Designing a nanobody against the response regulator PleD

The starting design is a 113-residue nanobody that sits against a patch of loops, with a little helix, on the response regulator PleD from Planctomycetota. The target sequence may be just one domain of that protein. Every structure and outcome here is computed, and none is measured.

Target sequence: MTKRVLDIGNCAFDHTAIRRMLEQRFGAEVRQAHSQAQALGMLKDVDLVLVNRRMDEDDSDGMPIIEAIKSNPETAHIPVMLISNFADYQSRAEKAGAAPGFGKGEMNSPATIERLAACLGEAVR

Starting nanobody: QVQLVESGGGLVQPGRSLRLSCAASGYPVSISQSAWYRQAPGKQRELVASIIGSGITVYADSVKGRFTISRDNGKNTVYLQMNSLKPEDTAVYYCNVSDYPYWGQGTQVTVSS

Backbone model:
């Protein structure tokens, strides 16, 4: 079963790198959003949400998006990961109900792949 | 491979100006969240200024009106123009793109009479 990922707030360069990794490692289908309003309208049949710390479109904070997804009973079941290399932001995201996330510099690390596999199933490669 | 090289620091008197440069390779600054941070001895690294792809800028309160972040997309380079320098601005300045954990060596700015 093809897993579906929503990638929120990353610029085109970073989104392409994330999408290629998810496609290659998990056979995932990846879509992109750039704002909270756009993202909340795209959650149907999504298996994992990735939220950048700051939105590429307007530099707004990604944390409210995590909070919105996790506070809504209809969407709270969807795993959410914060994308950040800063440990304090990752801790805040986990307290809001996110799964352990990753930073862009460790996108292909064994730890990141393991975290993604917990949400998407075993890597295809 | 993302590489960032900071330059343009130096020793200057209070009230003078410096322009810092951050040459990036392996990452396009034109669409990135680019930022300058600084770290004084014994202190945590702090955000000084940032600019995103659309051109929106953010500044620390301590530098507003004195510092200007900009970029040259053709050279893949981010700049920090620092005017009216104060001793409190003394630090090593680092650039960063899109919260990547890759930092250059930094460039030292020392403001002293």
């Amino acid at each position: 079963m093809t897993k579906r990922v929503l990638d929120i707030g990353n610029c085109a360069f970073d989104h392409t790198a994330i999408r290629r990794m998810l496609e290659q490692r998990f056979g995932a289908e990846v879509r992109q959003a750039h704002s909270q309003a756009q993202a909340l309208g795209m959650l149907k049949d999504v298996d994992l949400v990735l939220v950048n710390r700051r939105m590429d479109e307007d530099d707004s904070d990604g944390m409210p998006i995590i909070e919105a997804i996790k506070s809504n009973p209809e969407t709270a079941h969807i795993p959410v990961m914060l994308i950040s290399n800063f440990a304090d932001y990752q801790s805040r995201a986990e307290k809001a109900g996110a799964a352990p996330g990753f930073g862009k510099g460790e996108m292909n690390s064994p730890a990141t792949i393991e975290r993604l596999a917990a949400c998407l199933g075993e890597a295809v490669r | 491979q993302v590489q960032l090289v900071e330059s343009g620091g130096g020793l200057v008197q209070p009230g003078r100006s410096l322009r810092l440069s951050c040459a990036a390779s392996g990452y396009p600054v034109s669409i990135s969240q680019s930022a300058w941070y600084r770290q004084a001895p014994g202190k945590q690294r702090e955000l000084v200024a940032s600019i995103i792809g659309s051109g929106i800028t953010v500044y620390a309160d301590s530098v507003k009106g004195r510092f200007t972040i900009s970029r040259d997309n053709g050279k893949n380079t981010v700049y920090l123009q620092m005017n009216s320098l104060k001793p409190e601005d003394t630090a090593v300045y680092y650039c960063n793109v899109s919260d990547y954990p890759y930092w250059g060596q930094g460039t030292q700015v020392t403001v002293s009479s």

Residues are numbered sequentially along each chain, not by an antibody scheme. In CDR1, the binder's Y27, P28 and I31 gather around target F13, with Y27 also hydrogen bonding to target D14 and I31 reaching target C11, while Q33 rests on target R54. In CDR2, I52 lies against target D58 and D59, and I56 against D58. In CDR3, D99 forms a salt bridge with target R53 and leans on F86, Y100 meets target D14 and K104, and P101 covers target N85 and G105. Each round changes the running best, initially this design, and is compared with it.

What does S32H do in CDR1? It is predicted to weaken binding greatly. The binder's S32 has no steady contact with the target, yet histidine there leaves no reliable pose. Lost contacts cannot explain this, though the ring may be too bulky for the site.

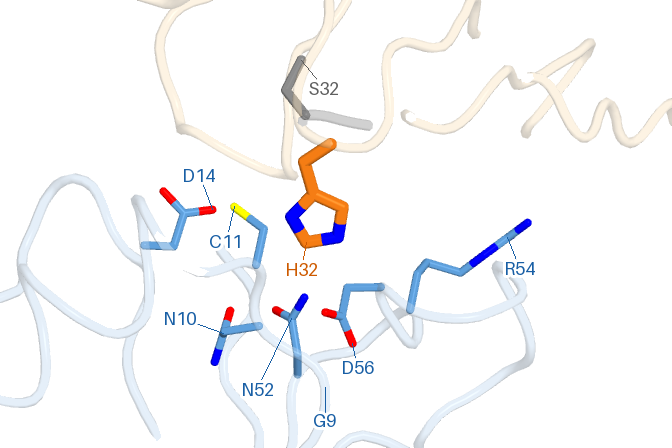
S32H near target C11, D14 and R54, with the old side chain in gray, the new one in orange and target residues in blue. The close-ups each come from a single predicted structure, whose polar contacts are dashed; a bond that most other predictions lack is treated as absent in the text.

How does P28Y/S50R fare? The predicted effect is strongly negative. The binder's P28 lies against target F13 and its S50 grazes target D59, but the variant cannot be placed with confidence. This round cannot divide the blame between the two changes.

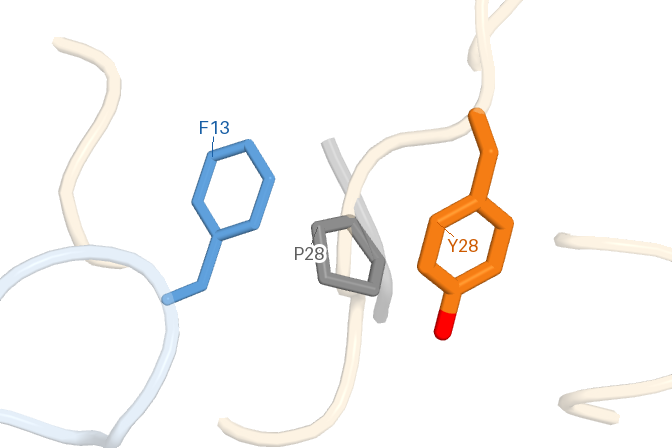
P28Y beside target F13, with the variant laid onto the earlier pose.

What about P28L alone? It is predicted to impair binding severely, again without a dependable pose. Leucine is hydrophobic and could in principle cover target F13, so proline may supply something more, such as a rigid loop shape. That would fit the tyrosine variant too.

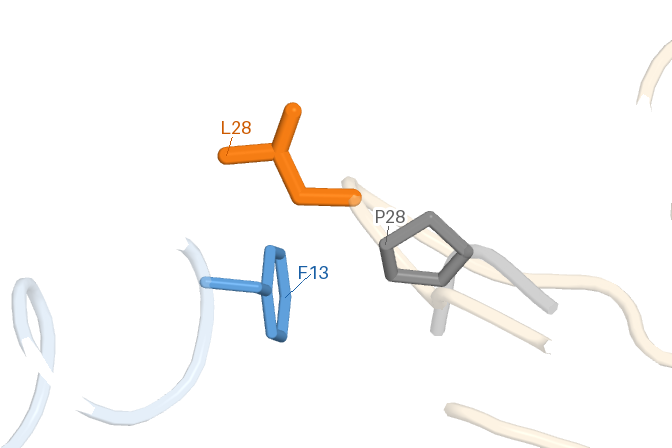
P28L beside target F13, with the variant laid onto the earlier pose.

What comes of G26Q/D99F? The pair is predicted to diminish binding, and its placement is uncertain. The binder's G26 only brushes target F13, whereas D99 pairs with target R53. Phenylalanine cannot form that salt bridge, a plausible cost, though losing a flexible glycine may also matter.

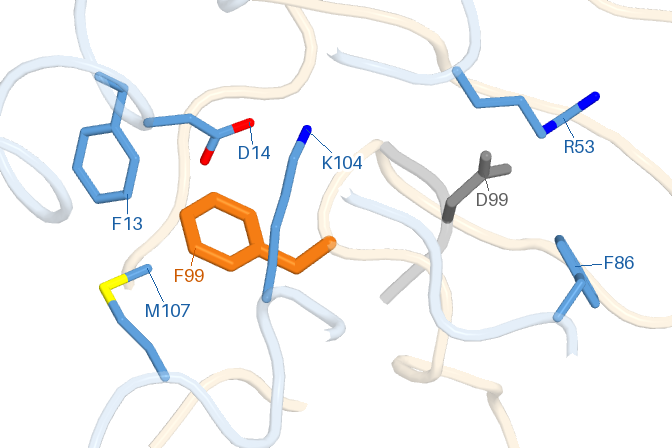
D99F near target R53 and F86, with the variant laid onto the earlier pose.

What happens with D99Q? It is inferior by the score. The nanobody adopts a different pose, in which Q99 hydrogen bonds to target K70 and rests on P79, in place of R53 and F86. Glutamine is polar but neutral, so the move suggests that aspartate's charge helps hold the binder at its original site.

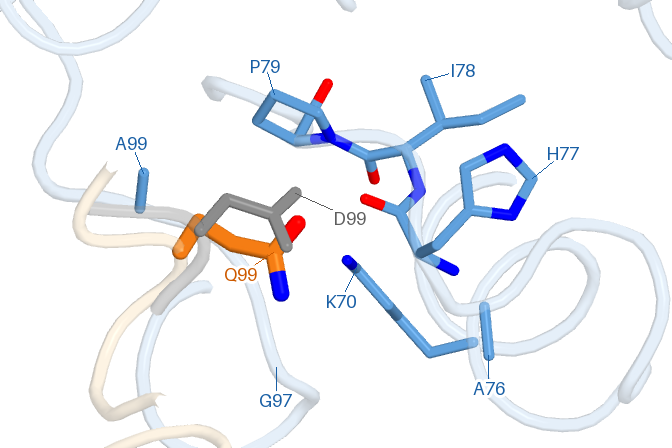
D99Q near target K70 and P79, with the old binder laid onto the new pose.

Where does Y100E/P101A lead? It is predicted to improve binding and becomes the running best. Tyrosine's contacts with target D14 and K104 give way to a glutamate that forms a salt bridge with target R53, hydrogen bonds to S84 and lies against F86. Binder position 101 shifts from target N85 and G105 to K104. Nearby, the binder's S98 picks up a hydrogen bond to target D14, and D99 gains one to target N52 while leaving F86. CDR3 seems to have resettled, and neither change can be credited alone.

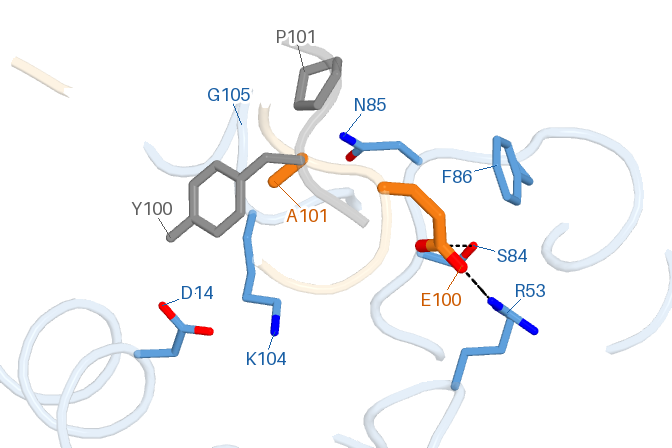
Y100E/P101A among target D14, R53, S84, F86 and K104.

What is the effect of Y27G/P28Q? It is predicted to weaken binding. Glycine keeps none of tyrosine's hold on target F13 and D14, and glutamine only skims target F13 and A17. The binder's S30 comes against F13, but S98 loses its bond to D14. Removing two rings from around the target's phenylalanine probably costs more than a serine can repay.

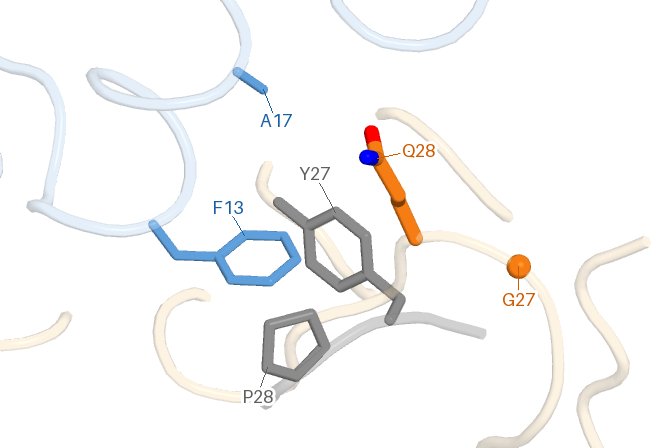
Y27G/P28Q near target F13 and A17, with the old binder laid onto the new pose.

How about I52L/S54R/Y102R? The predicted effect is heavily negative. The binder's L52 lies against target E57 and D58 instead of D58 and D59, and neither new arginine finds a steady partner. Although binder S50 gains a hydrogen bond to target D59, Y27 loses its packing on target D14, D99 its bond to target N52, and A101 its contact with target K104. The disturbance spans all three loops and has no single clear source.

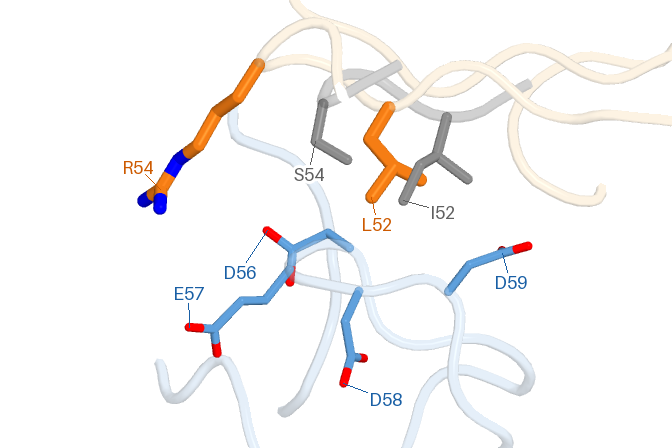
I52L/S54R beside target E57, D58 and D59.

What does Y27R/S98T bring? It is predicted to diminish binding sharply, and no trustworthy pose emerges. Both original binder residues hydrogen bond to target D14. Arginine might seem a match for that acid, but it gives up the aromatic ring against target F13. Threonine's extra methyl group could also contribute.

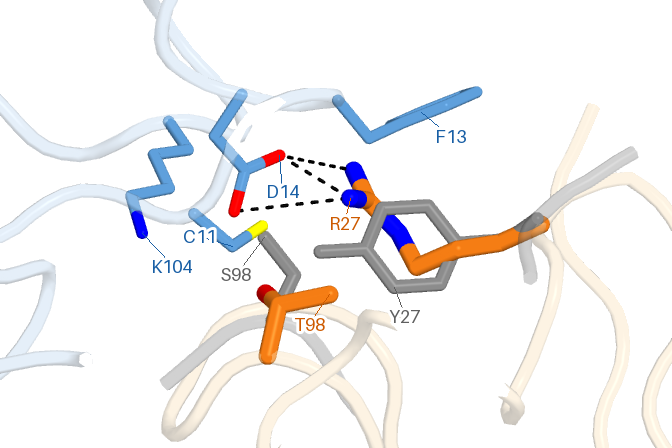
Y27R/S98T near target F13, D14 and K104.

How does G26D/S50L/I56F compare? It is far inferior by the score. Binder position 26 still just grazes target F13. L50 rests on target D59 but cannot make serine's hydrogen bond to target R54, and F56 loses isoleucine's contact with target D58. The binder's D99 trades target N52 for R54, while A101 and W103 come away from target K104 and F86. Larger hydrophobic groups may fit this charged loop poorly.

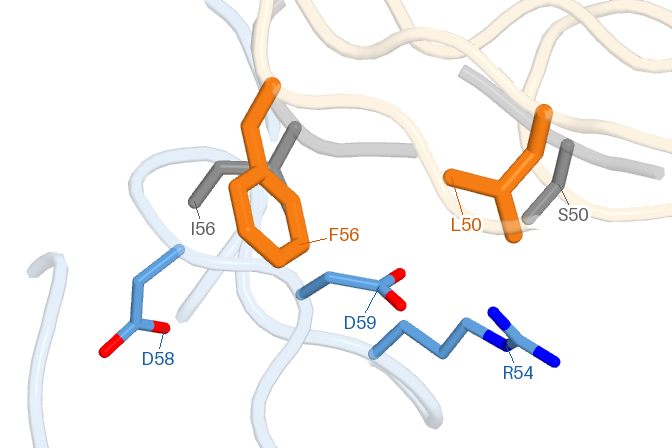
S50L/I56F near target R54, D58 and D59.

What follows from I31T/S54A? These changes are predicted to impair binding. The binder's I31 sits against target F13, whereas the smaller, more polar threonine only brushes F13 and C11. Binder position 54 makes the same faint contact with target E57 as before, so thinner hydrophobic cover on F13 is the likelier cause.

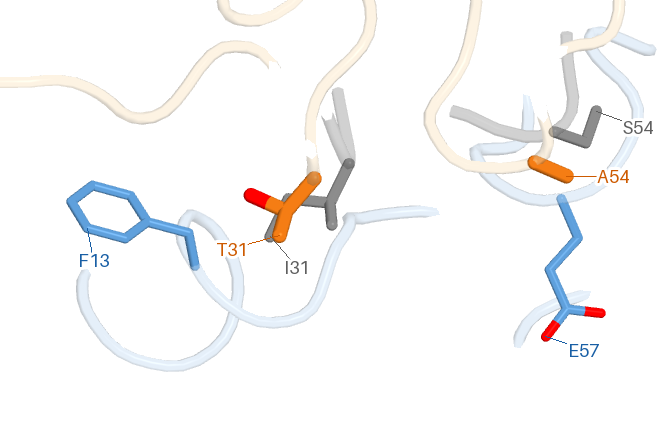
I31T/S54A near target F13 and E57.

What does Y27W do on its own? The predicted effect is strongly negative, with no convincing pose. Tryptophan is still aromatic, but it is larger and lacks tyrosine's hydroxyl. Alongside the glycine and arginine variants, this suggests that target F13 and D14 suit tyrosine's particular size and hydrogen bonding.

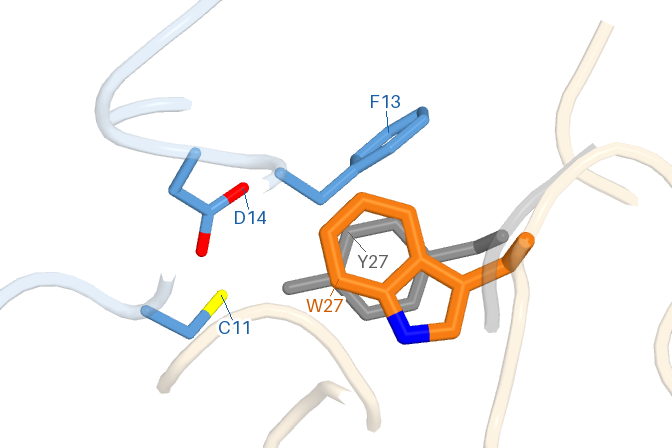
Y27W beside target C11, F13 and D14.

How does S32I/Q33D/I56K turn out? It is predicted to weaken binding greatly. In the running best, these binder positions rest on target C11, R54 and D58 respectively, but the variant has no reliable placement. The new charges look complementary to R54 and D58, yet bring no predicted rescue. Isoleucine may crowd position 32, as histidine may have done.

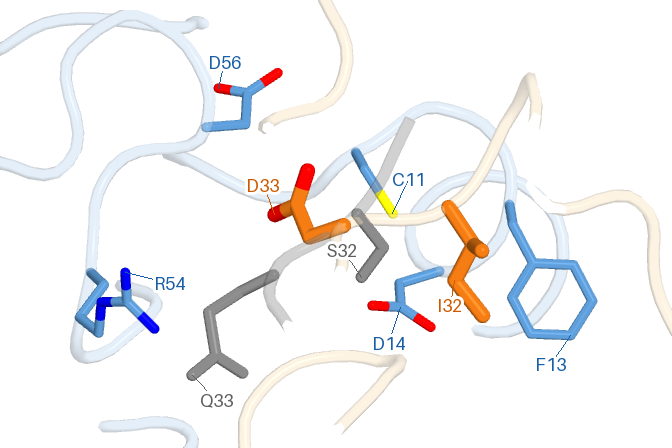
S32I/Q33D near target C11, R54 and D56.

And Q33D/S98T/Y102Q? This set is predicted to impair binding severely and also leaves the pose unresolved. It alters the binder residues that lie on target R54, bond to target D14 and graze target K104. Q33D and S98T have each now appeared in two poor variants, but never alone, so either remains only a suspect.

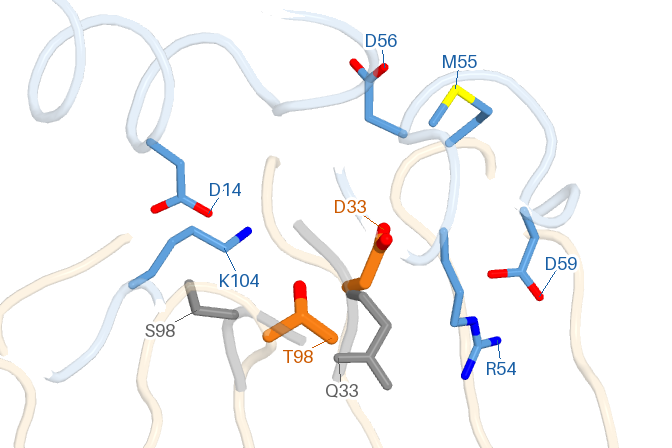
Q33D/S98T near target D14, R54 and K104, with the variant laid onto the earlier pose.

What happens with E100G? It is predicted to boost binding and is carried forward as the running best. Glutamate's salt bridge to target R53, hydrogen bond to S84 and packing on F86 disappear, and glycine only skims target N85 and F86. The binder's D99 loses its bond to target N52, while S98 gains one to target K104. The contacts alone hardly explain the gain. Glycine may let the loop settle more comfortably, or relieve the crowding of two adjacent acids.

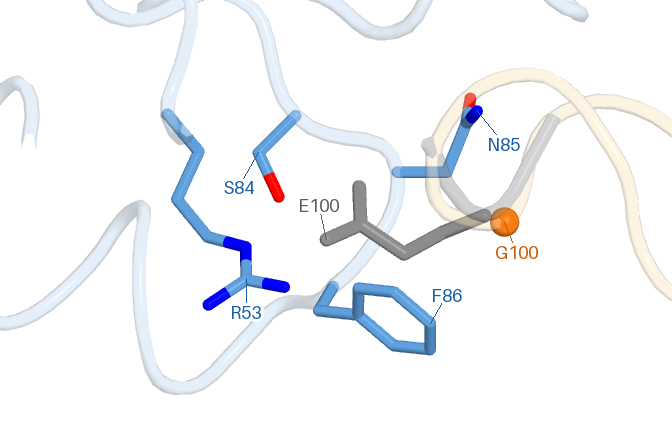
E100G near target R53, S84, N85 and F86.

What does S98Q change? Predicted binding is about the same, so the running best keeps serine. Glutamine retains the hydrogen bond to target D14 but rests against target K104 instead of bonding to it. The binder's D99 gains a hydrogen bond to target S84 and a backbone one to N85, while A101 leaves K104. The gains and losses appear to cancel.

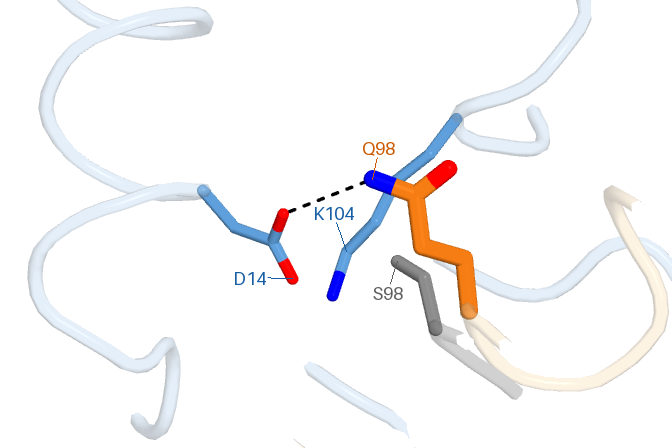
S98Q beside target D14 and K104.

How does S50T/I56V do? It is inferior by the score. Threonine does not keep serine's hydrogen bond to target R54, and the shorter valine has no steady contact with target D58. The binder's framework residue Y37 also comes off target F86. Even chemically conservative changes can apparently loosen this side of the interface.

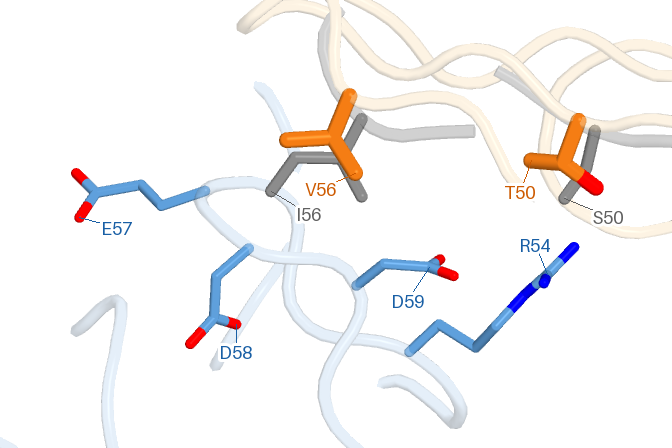
I56V/S50T near target R54, D58 and D59.

What is the result of S50R/V58H/Y102R? It is predicted to strengthen binding and becomes the running best. The binder's R50 replaces a hydrogen bond to target R54 with packing on R54 and D59 and a salt bridge to D59, despite lying near the like charges of target R53 and R54. Binder H58 only grazes target D59, and R102 only grazes target K104 and G105. The salt bridge is the most visible explanation, though it is not isolated. S50R and Y102R each appeared in a poor variant earlier, so their value seems to depend on the surrounding sequence.

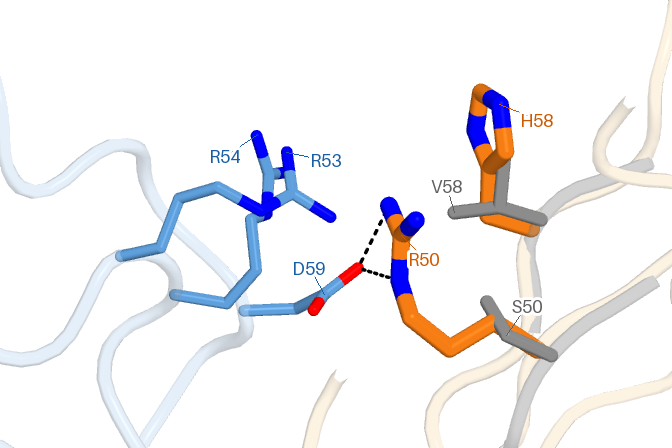
S50R/V58H beside target R53, R54 and D59.

What comes of S32Y/R50P/R102K? The predicted effect is strongly negative, and the binder has no dependable pose. Proline removes the salt bridge to target D59 and may distort the binder's strand. Tyrosine adds bulk at position 32, close to target C11, while lysine preserves the charge at 102. The first two changes are the likelier causes.

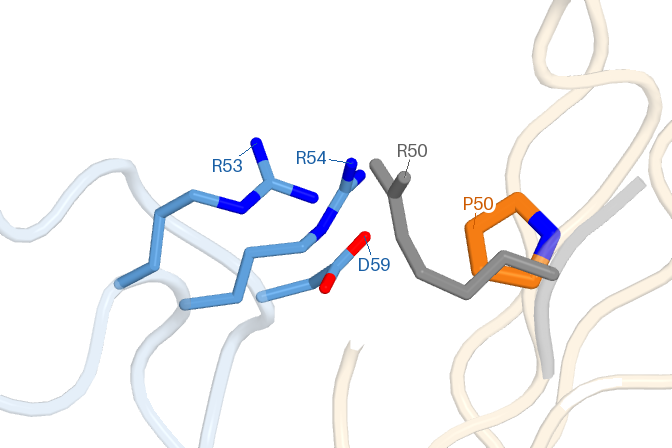
R50P near target R53, R54 and D59.

The best design overall comes from the S50R/V58H/Y102R round and differs from the start by S50R/V58H/Y100G/P101A/Y102R. It is far superior to the start by the score, and its interface is predicted with confidence.

Final nanobody: QVQLVESGGGLVQPGRSLRLSCAASGYPVSISQSAWYRQAPGKQRELVARIIGSGITHYADSVKGRFTISRDNGKNTVYLQMNSLKPEDTAVYYCNVSDGARWGQGTQVTVSS

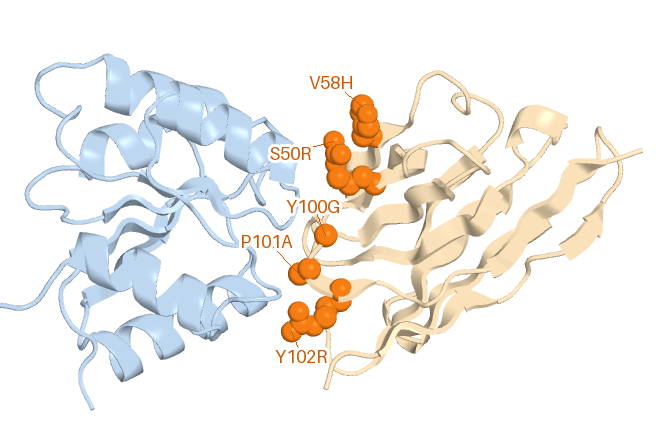
The whole final complex, with the target in pale blue, the binder in pale orange and side chains that differ from the start as orange spheres.

So what does this target want from a binder? Around target F13, the predictions favor tyrosine at binder position 27, which also bonds to target D14, proline at 28 and a hydrophobic isoleucine at 31. In CDR3 they favor a polar residue at 98, serine or glutamine, facing target D14 and K104, and aspartate at 99 to pair with target R53. Small residues suit the next two positions, with glycine at 100 and an alanine at 101 that rests on target K104 and bonds through its backbone to N85. The binder's framework aromatics Y37 and W103 cover target F86. At the target's acidic loop, the favored combination has arginine at binder position 50 reaching D59, with isoleucines at 52 and 56 against D58.

The predictions argue against replacing Y27 or P28, enlarging binder position 32 or removing the charge at 99. Variants with Q33D, S98T or a replacement for I56 also fare poorly, though those changes are only seen in combination. More contacts are not always favored, since glycine at 100 is predicted to bind better than a glutamate with a salt bridge.